Engineer: This site mixes greasy side chains on strands with polar and charged loops, so a binder has to cover the former without stranding the latter away from water. The target is a DUF861 domain-containing protein from Alphaproteobacteria, or possibly one domain of it.

Target sequence: MIVSINAKALTKADMSPSNALDPAWVRSGEIQEFHKVLFASPDNKFIVQVWENRTALELSLESYPVDEFITLIEGEVELVDHAGNVSRFKAGDSFLLVKGFKGIWRQPGYLRKYAVWNIR

Starting minibinder, 87 residues: NEVVDASKKRAEELMPDYYVNVFFDEDGDLFVFLQKKTENNTPYDVLAVDFHFFVIQGADKLTLDEVIEKLDKRIAYLKKGLAAAAQ

The predicted pose of the binder on its target:
């Protein structure tokens, strides 16, 4: 079985409110998150979605709950780990948040991504 | 598990149009999934899927009442967002 993945076909009207972010994580900015789940395994432990937050947002993550593979479609993000190492990503880049990540997620504006969750 | 069963039941009460799946991960975080009830028998119709989820971190260290309180707040927030998007 093959599932075609094409975020270019998704308009803002195709996206639904998302509730993935914990409000307690917010350091500054505002959550305005939306998503479209493209695939979820029957046990819900493998999820593929397009996710966006429409406003600037800074999150403090104490222990990220999932492994998440990310490919940025639009926007940029800065990640600061607990040792202070800074990584910056922009549209077209891919990176992995490994379960347990402790650090800061900072998006200065609109951001849209493919997001793949692995729950273990 | 009492917390899983109670959380599933409570989420079903608050969101009767949704199938609910609830489980603890290896770290004791509680994952909650809500999928709109449809007669669509394929997970591959991605444009028809109305699917939401959230995590209550550290739920294994909370009382049942504390877990339900957090669950209620997260679902209330989701319902508010869904109602706004429907206008």
């Amino acid at each position: 079985m093959i599932v075609s993945i094409n975020a270019k076909a998704l308009t803002k009207a195709d996206m639904s409110p998302s509730n993935a972010l914990d409000p307690a994580w917010v350091r500054s900015g505002e959550i305005q998150e939306f998503h479209k789940v493209l695939f979820a395994s029957p046990d819900n432990k493998f999820i593929v979605q397009v996710w966006e937050n429409r406003t600037a947002l800074e999150l403090s993550l104490e222990s990220y709950p999932v492994d998440e593979f990310i490919t940025l479609i639009e926007g940029e993000v800065e990640l600061v780990d607990h040792a202070g190492n800074v990584s910056r990503f922009k549209a077209g880049d891919s990176f992995l948040l490994v379960k347990g990540f402790k650090g800061i997620w900072r998006q200065p504006g609109y951001l849209r991504k493919y997001a793949v969750w692995n729950i273990r | 598990n009492e917390v899983v069963d109670a959380s599933k039941k409570r989420a079903e009460e608050l969101m009767p149009d949704y199938y609910v799946n609830v489980f603890f991960d290896e770290d004791g975080d509680l994952f909650v999934f809500l999928q709109k009830k449809t007669e669509n028998n394929t997970p591959y119709d991605v444009l028809a899927v109305d699917f939401h989820f959230f995590v209550i971190q550290g739920a294994d260290k909370l009382t049942l009442d504390e877990v339900i309180e957090k669950l209620d707040k997260r679902i209330a927030y989701l319902k508010k967002g869904l109602a706004a998007a429907a206008q």

How do they meet?

Analyst: The binder's three strands, nearby loops and second helix form the interface. All structures and binding effects here come from a prediction model, and none is measured. Each variant is compared with the reference, the best design so far.

Engineer: What does Asn21Tyr do in the binder's first strand?

Analyst: It is predicted to be tolerated, without gain, so the reference stays. Asparagine hydrogen-bonds to target Asn44, whereas tyrosine only grazes it, suggesting that this bond is dispensable.

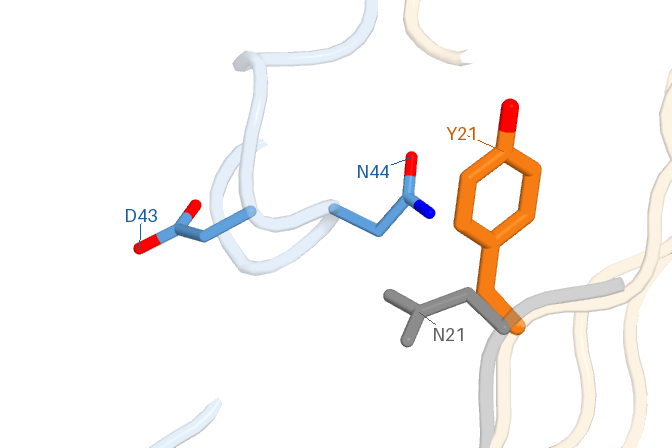
Asn21Tyr near target Asp43 and Asn44, with the old side chain gray, the new one orange and target residues blue. Only one of the repeated predictions is pictured each time, with dashes for its possible hydrogen bonds; only those that persist from model to model count as bonds in the text.

Engineer: And Phe33Leu/Leu47His, in the second strand and a loop?

Analyst: Predicted binding is about the same. Leu33 keeps the ring's contact with target Asn44 but misses Ile47 and Ile119, while His47 gives up packing and a backbone hydrogen bond with target Lys36. Binder Phe53 picks up target Ala20, which may partly compensate.

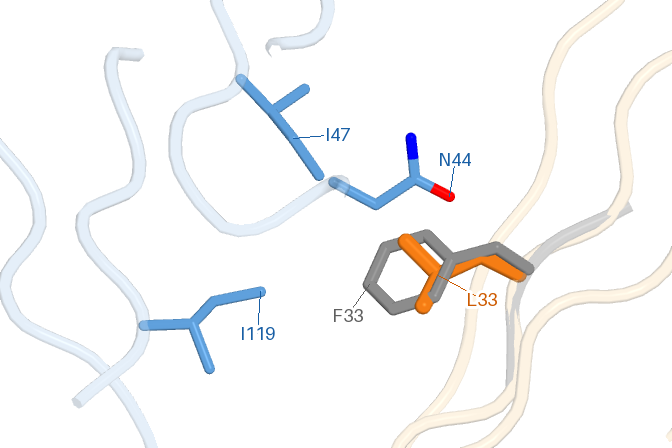
Phe33Leu beside target Asn44, Ile47 and Ile119.

Engineer: What about Val46Ala in that loop?

Analyst: It comes out level in the prediction. Valine rests against target Leu38, while the smaller alanine just brushes Ala40. That hydrophobic contact seems to contribute little.

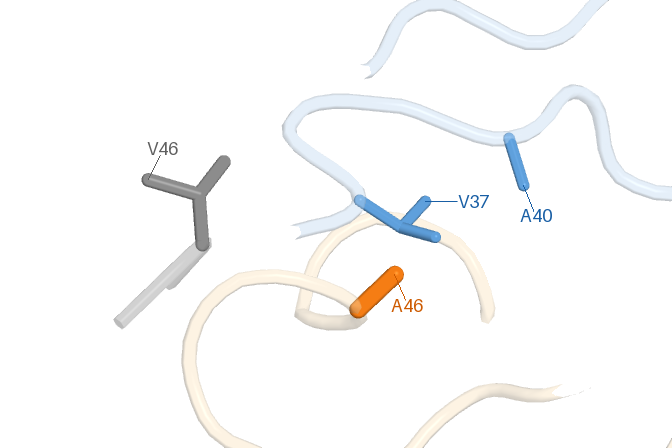
Val46Ala near target Val37 and Ala40, with the old binder laid onto the new pose.

Engineer: How does Asp29Glu/Gln57Lys fare, in the second strand and the loop after the third?

Analyst: It is predicted to diminish binding and is dropped. Gln57 hydrogen-bonds to target Trp25 and the Ser63 backbone. Lysine keeps only the latter, plausibly because its side chain cannot accept a bond from tryptophan. Position 29 loses a faint contact with target Pro65, and binder His52 loses its bond to target His35. Neither swap can be blamed alone.

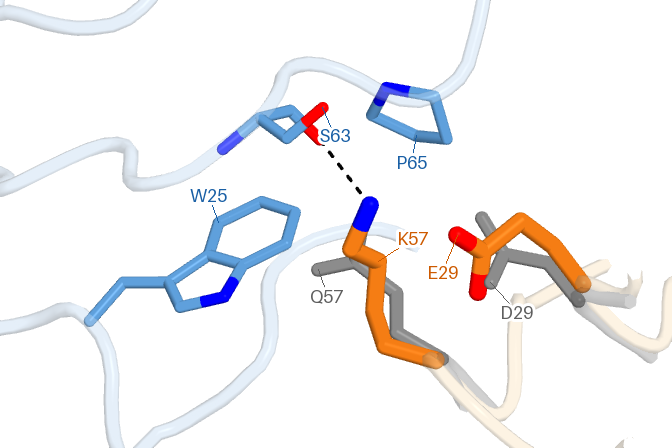
Asp29Glu/Gln57Lys with target Trp25, Ser63 and Pro65.

Engineer: What happens with Leu47Gln/Val55Pro, in a loop and the third strand?

Analyst: By the model, it is about as likely to bind. Gln47 retains the backbone bond to target Lys36 without the packing, and proline meets target Pro65 as valine does. The bonds to target Trp25 and His35 vanish here too, but new contacts may offset that, including a salt bridge from binder Asp29 to target Lys99 and a backbone bond from binder Glu26 to target Arg120.

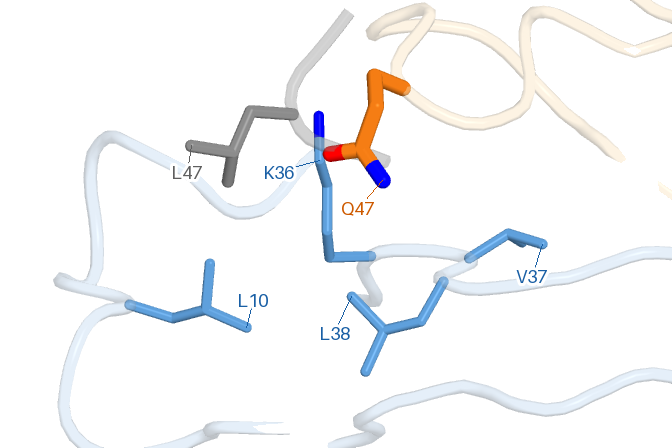
Leu47Gln among target Leu10, Lys36, Val37 and Leu38.

Engineer: And Phe23Leu in the first strand?

Analyst: Predicted binding holds steady. Leucine still lies against target Lys45 but no longer reaches Ile119. Binder Phe31 gains contact with target Trp117, so the hydrophobic packing may simply be redistributed.

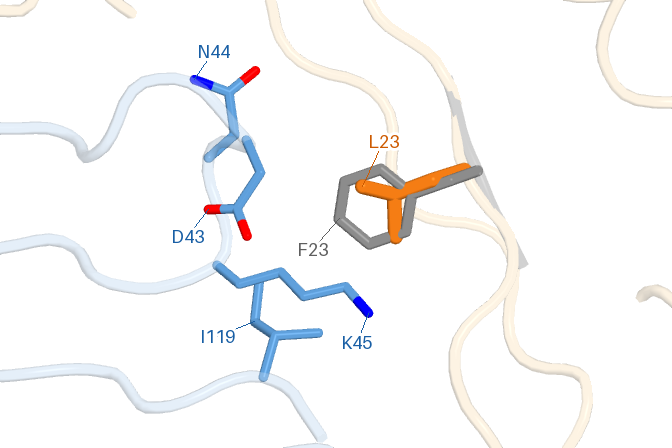
Phe23Leu near target Asp43, Asn44, Lys45 and Ile119.

Engineer: What does Phe53Tyr do in the third strand?

Analyst: The swap is predicted to be neutral. Both rings contact target His35, Gln49 and Trp117. Tyrosine adds a hydrogen bond to target Gln49 and trades Ile47 for Ala20, while binder Val55 and Leu78 lose their packing. A new bond need not pay, since polar groups give up water to form it.

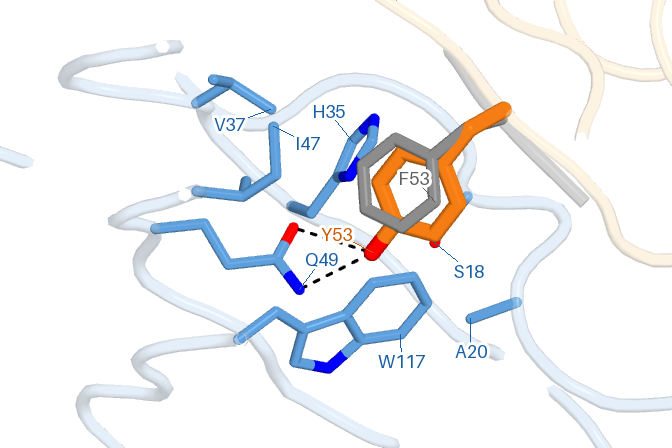
Tyrosine replacing binder Phe53, amid target Ala20, His35, Ile47, Gln49 and Trp117.

Engineer: And Tyr77Phe in the second helix?

Analyst: It ties in the prediction, leaving the starting design as the reference. Tyrosine skims target Asn19 and Ile31, and phenylalanine only Asn19, so the hydroxyl apparently has little to do.

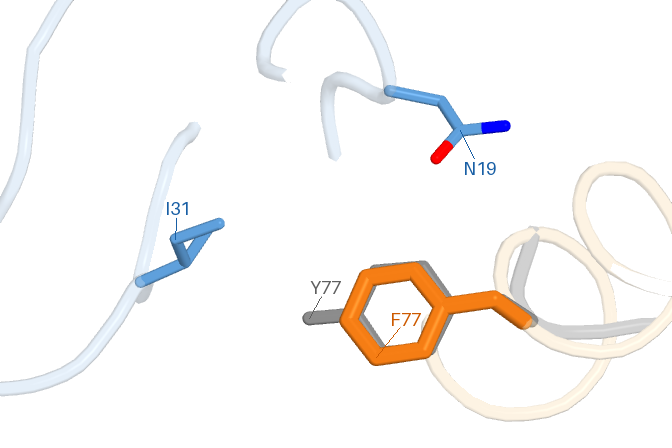
Tyr77Phe beside target Asn19 and Ile31.

Engineer: What about Phe51Leu in the third strand?

Analyst: It is predicted to boost binding and becomes the reference. Leucine keeps the backbone bond to target His35 and the packing against Val37, but leaves Ala40. Binder Phe53 now meets target Ala20 and binder Tyr77 settles against target Asn19, although binder His52 loses its bond to target His35. The smaller side chain may let its neighbors seat better, but the contacts alone do not settle the cause.

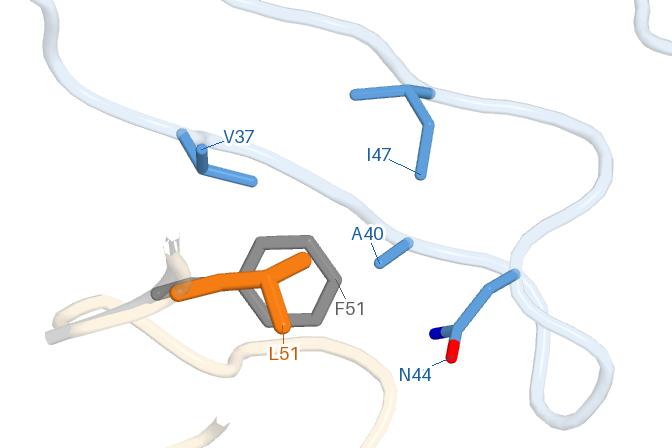
Phe51Leu with target Val37, Ala40, Asn44 and Ile47.

Engineer: With Leu51 in place, how does the loop swap Tyr44Trp fare?

Analyst: Predicted binding is essentially unchanged. Both rings lie against target Pro42, and the larger indole also reaches target Asn44. Binder Arg74 gains a salt bridge to target Asp22, while binder Asn21 loses its bond to the target's Asp43 backbone. These shifts may cancel.

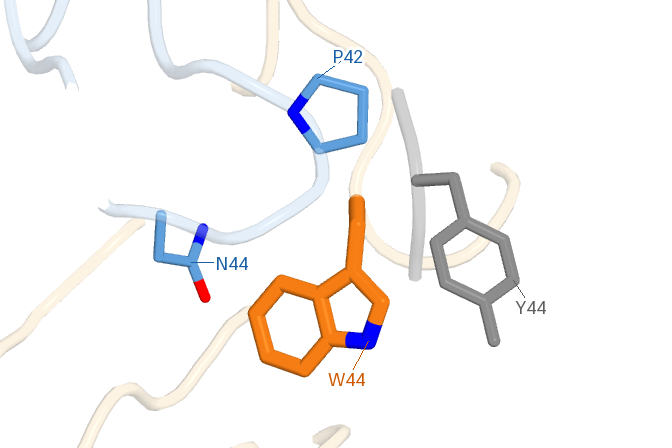
Tyr44Trp beside target Pro42 and Asn44.

Engineer: And Glu26Asp/Phe54Met, in a loop and the third strand?

Analyst: The pair is predicted to be tolerated, with no advantage. The shorter acid still leans on target Arg120, and position 54 stays in marginal contact with target Asn19. Packing shifts elsewhere, but both replacements seem to fill their predecessors' roles.

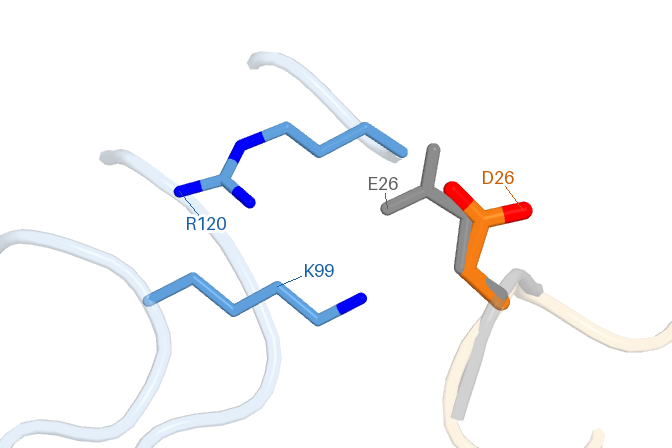
Glu26Asp near target Lys99 and Arg120.

Engineer: What happens with Ala48Pro/Tyr77Arg, in a loop and the second helix?

Analyst: This variant comes out ahead in the prediction, and both swaps join Leu51 in the reference. Alanine hardly reaches target Val37, whereas proline fits against Val37 and Ala40, and its ring may also stiffen the loop. Position 77 moves its packing from target Asn19 to Pro23, a nonpolar surface that arginine's long chain can cover. Binder Asp50 gains a hydrogen bond to target Ser16, and binder His52 regains its bond to target His35. The credit cannot be divided between the swaps.

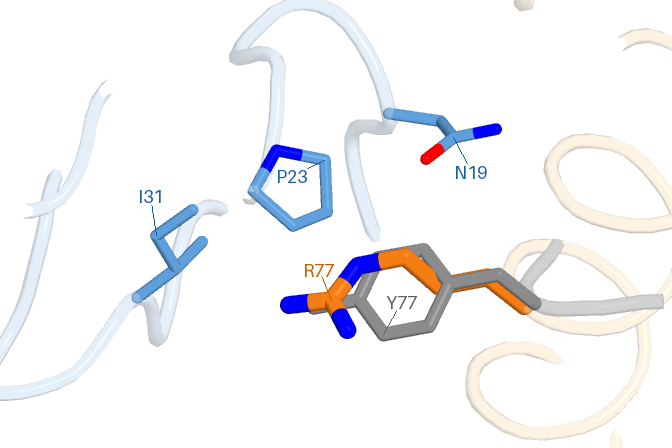
Tyr77Arg with target Asn19, Pro23 and Ile31.

Engineer: What does Phe23Leu do on this reference?

Analyst: Again, predicted binding hardly moves. Leucine keeps target Lys45 and loses Ile119, while binder Phe31 gains target Trp117. The repeat suggests that position 23 does not need an aromatic ring.

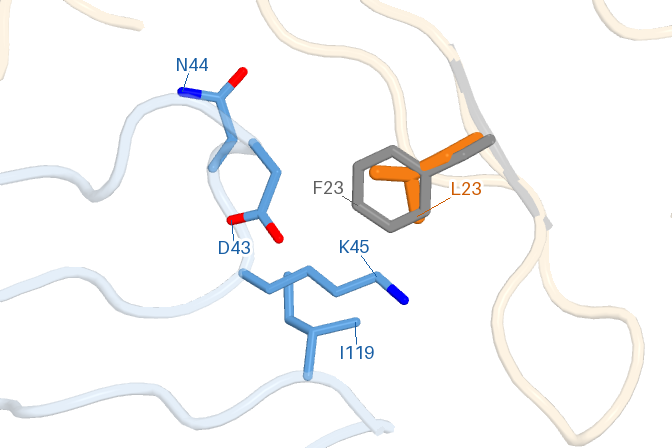
Phe23Leu alongside target Asp43, Asn44, Lys45 and Ile119.

Engineer: And Asp29Pro/Phe31Gln, both in the second strand?

Analyst: Predicted binding is weaker, so the reference stands. Phe31 covers target Val66 and Ile119, whereas glutamine instead hydrogen-bonds to the target's Arg120 backbone. Pro29 makes no lasting contact, where aspartate grazes target Pro65. Binder Phe23 also leaves target Ile119 and binder Asn21 loses its hydrogen bonds, despite new contacts from binder Gln35 and Leu51. Uncovering the greasy patch is a plausible cause, but proline could also distort the strand.

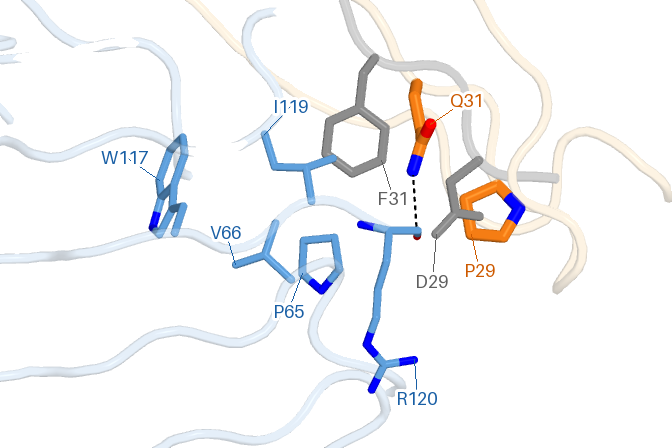
Asp29Pro/Phe31Gln among target Pro65, Val66, Trp117, Ile119 and Arg120.

Engineer: How about Asp50Glu/Glu69Ala, in the third strand and second helix?

Analyst: The prediction puts it level with the reference. The longer acid at 50 loses the hydrogen bond to target Ser16, so that bond looks optional. Position 69 has no consistent target contact with either side chain.

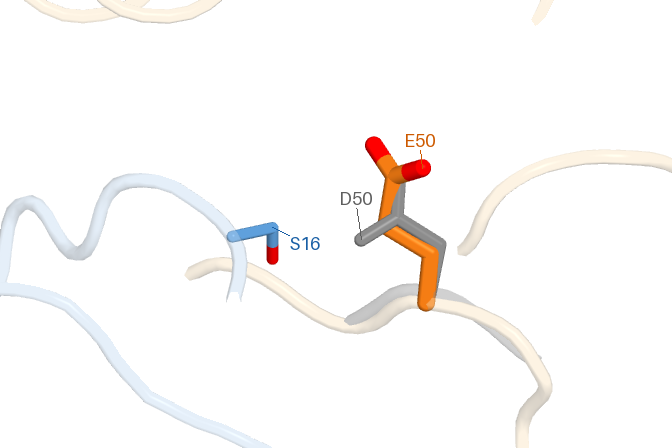
Asp50Glu beside target Ser16.

Engineer: And Arg74Gln in the second helix?

Analyst: It is predicted to be tolerated, without benefit. Glutamine gives up arginine's bonds to the backbone of target Asn19 and Leu21, but its own backbone still bonds to Asn19. Bonds to target Ser16 and Trp25 also disappear elsewhere. Water may readily substitute for these polar partners.

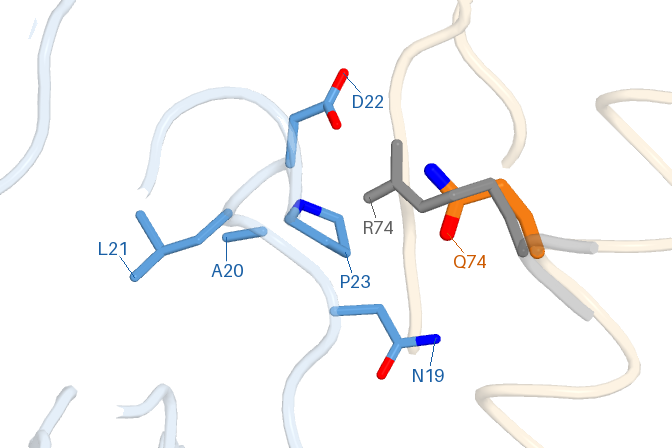
Arg74Gln along the target stretch from Asn19 to Pro23.

Engineer: What does Tyr44Asn/Phe53Asn do, in a loop and the third strand?

Analyst: By the model, it is about as likely to bind as the reference, which stays. The binder's new Asn44 only brushes target Pro42, where tyrosine sits snugly. Binder Asn53 keeps target Trp117 but loses Ala20, His35 and Ile47. Binder Arg74 gains a salt bridge to target Asp22, yet the contacts do not really explain why losing both rings costs so little.

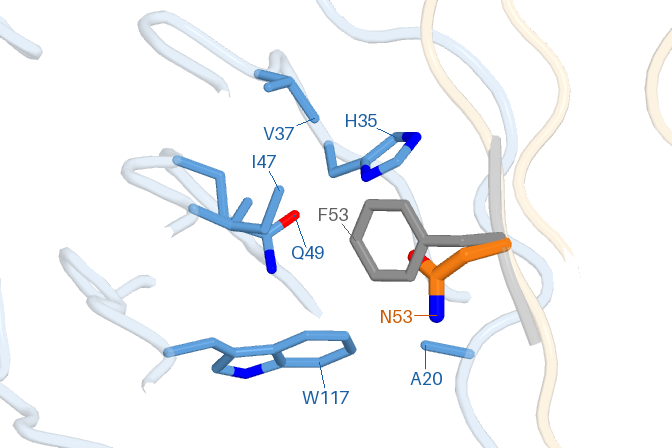
Phe53Asn amid target Ala20, His35, Val37, Ile47, Gln49 and Trp117.

Engineer: Which design is best overall?

Analyst: The one carrying Ala48Pro/Phe51Leu/Tyr77Arg. Its predicted binding is far stronger than the starting design's, and its interface is modelled with confidence.

Final sequence: NEVVDASKKRAEELMPDYYVNVFFDEDGDLFVFLQKKTENNTPYDVLPVDLHFFVIQGADKLTLDEVIEKLDKRIARLKKGLAAAAQ

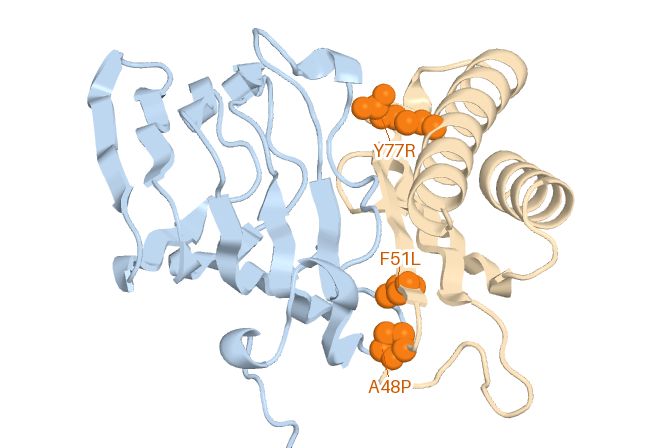
The final complex, with the target pale blue, the binder pale orange and side chains that differ from the start as orange spheres.

Engineer: So what does this target want from a binder?

Analyst: The predictions favor compact nonpolar side chains around target Val37: leucine at binder position 51, and proline at 48 together with arginine at 77, which lies against target Pro23. Only the leucine's benefit is isolated.

In the modelled interface, binder Phe23, Phe31 and Phe33 gather around target Ile119, and binder Phe53 covers target His35, Ile47 and Trp117. Around them, binder Asp25 and Asp27 pair with target Lys99, though no variant tests them, and binder Gln57 bonds to target Trp25 and Ser63. There is latitude in the binder: 23 and 33 each accept leucine, and 53 accepts tyrosine or asparagine.

The predictions favor keeping a hydrophobic ring at 31, aspartate at 29 and glutamine at 57, with the caveat that the evidence comes from paired swaps. They argue against Asp29Pro/Phe31Gln and Asp29Glu/Gln57Lys, and offer no reward for simply adding a bigger ring at 44 or a hydrogen bond at 53.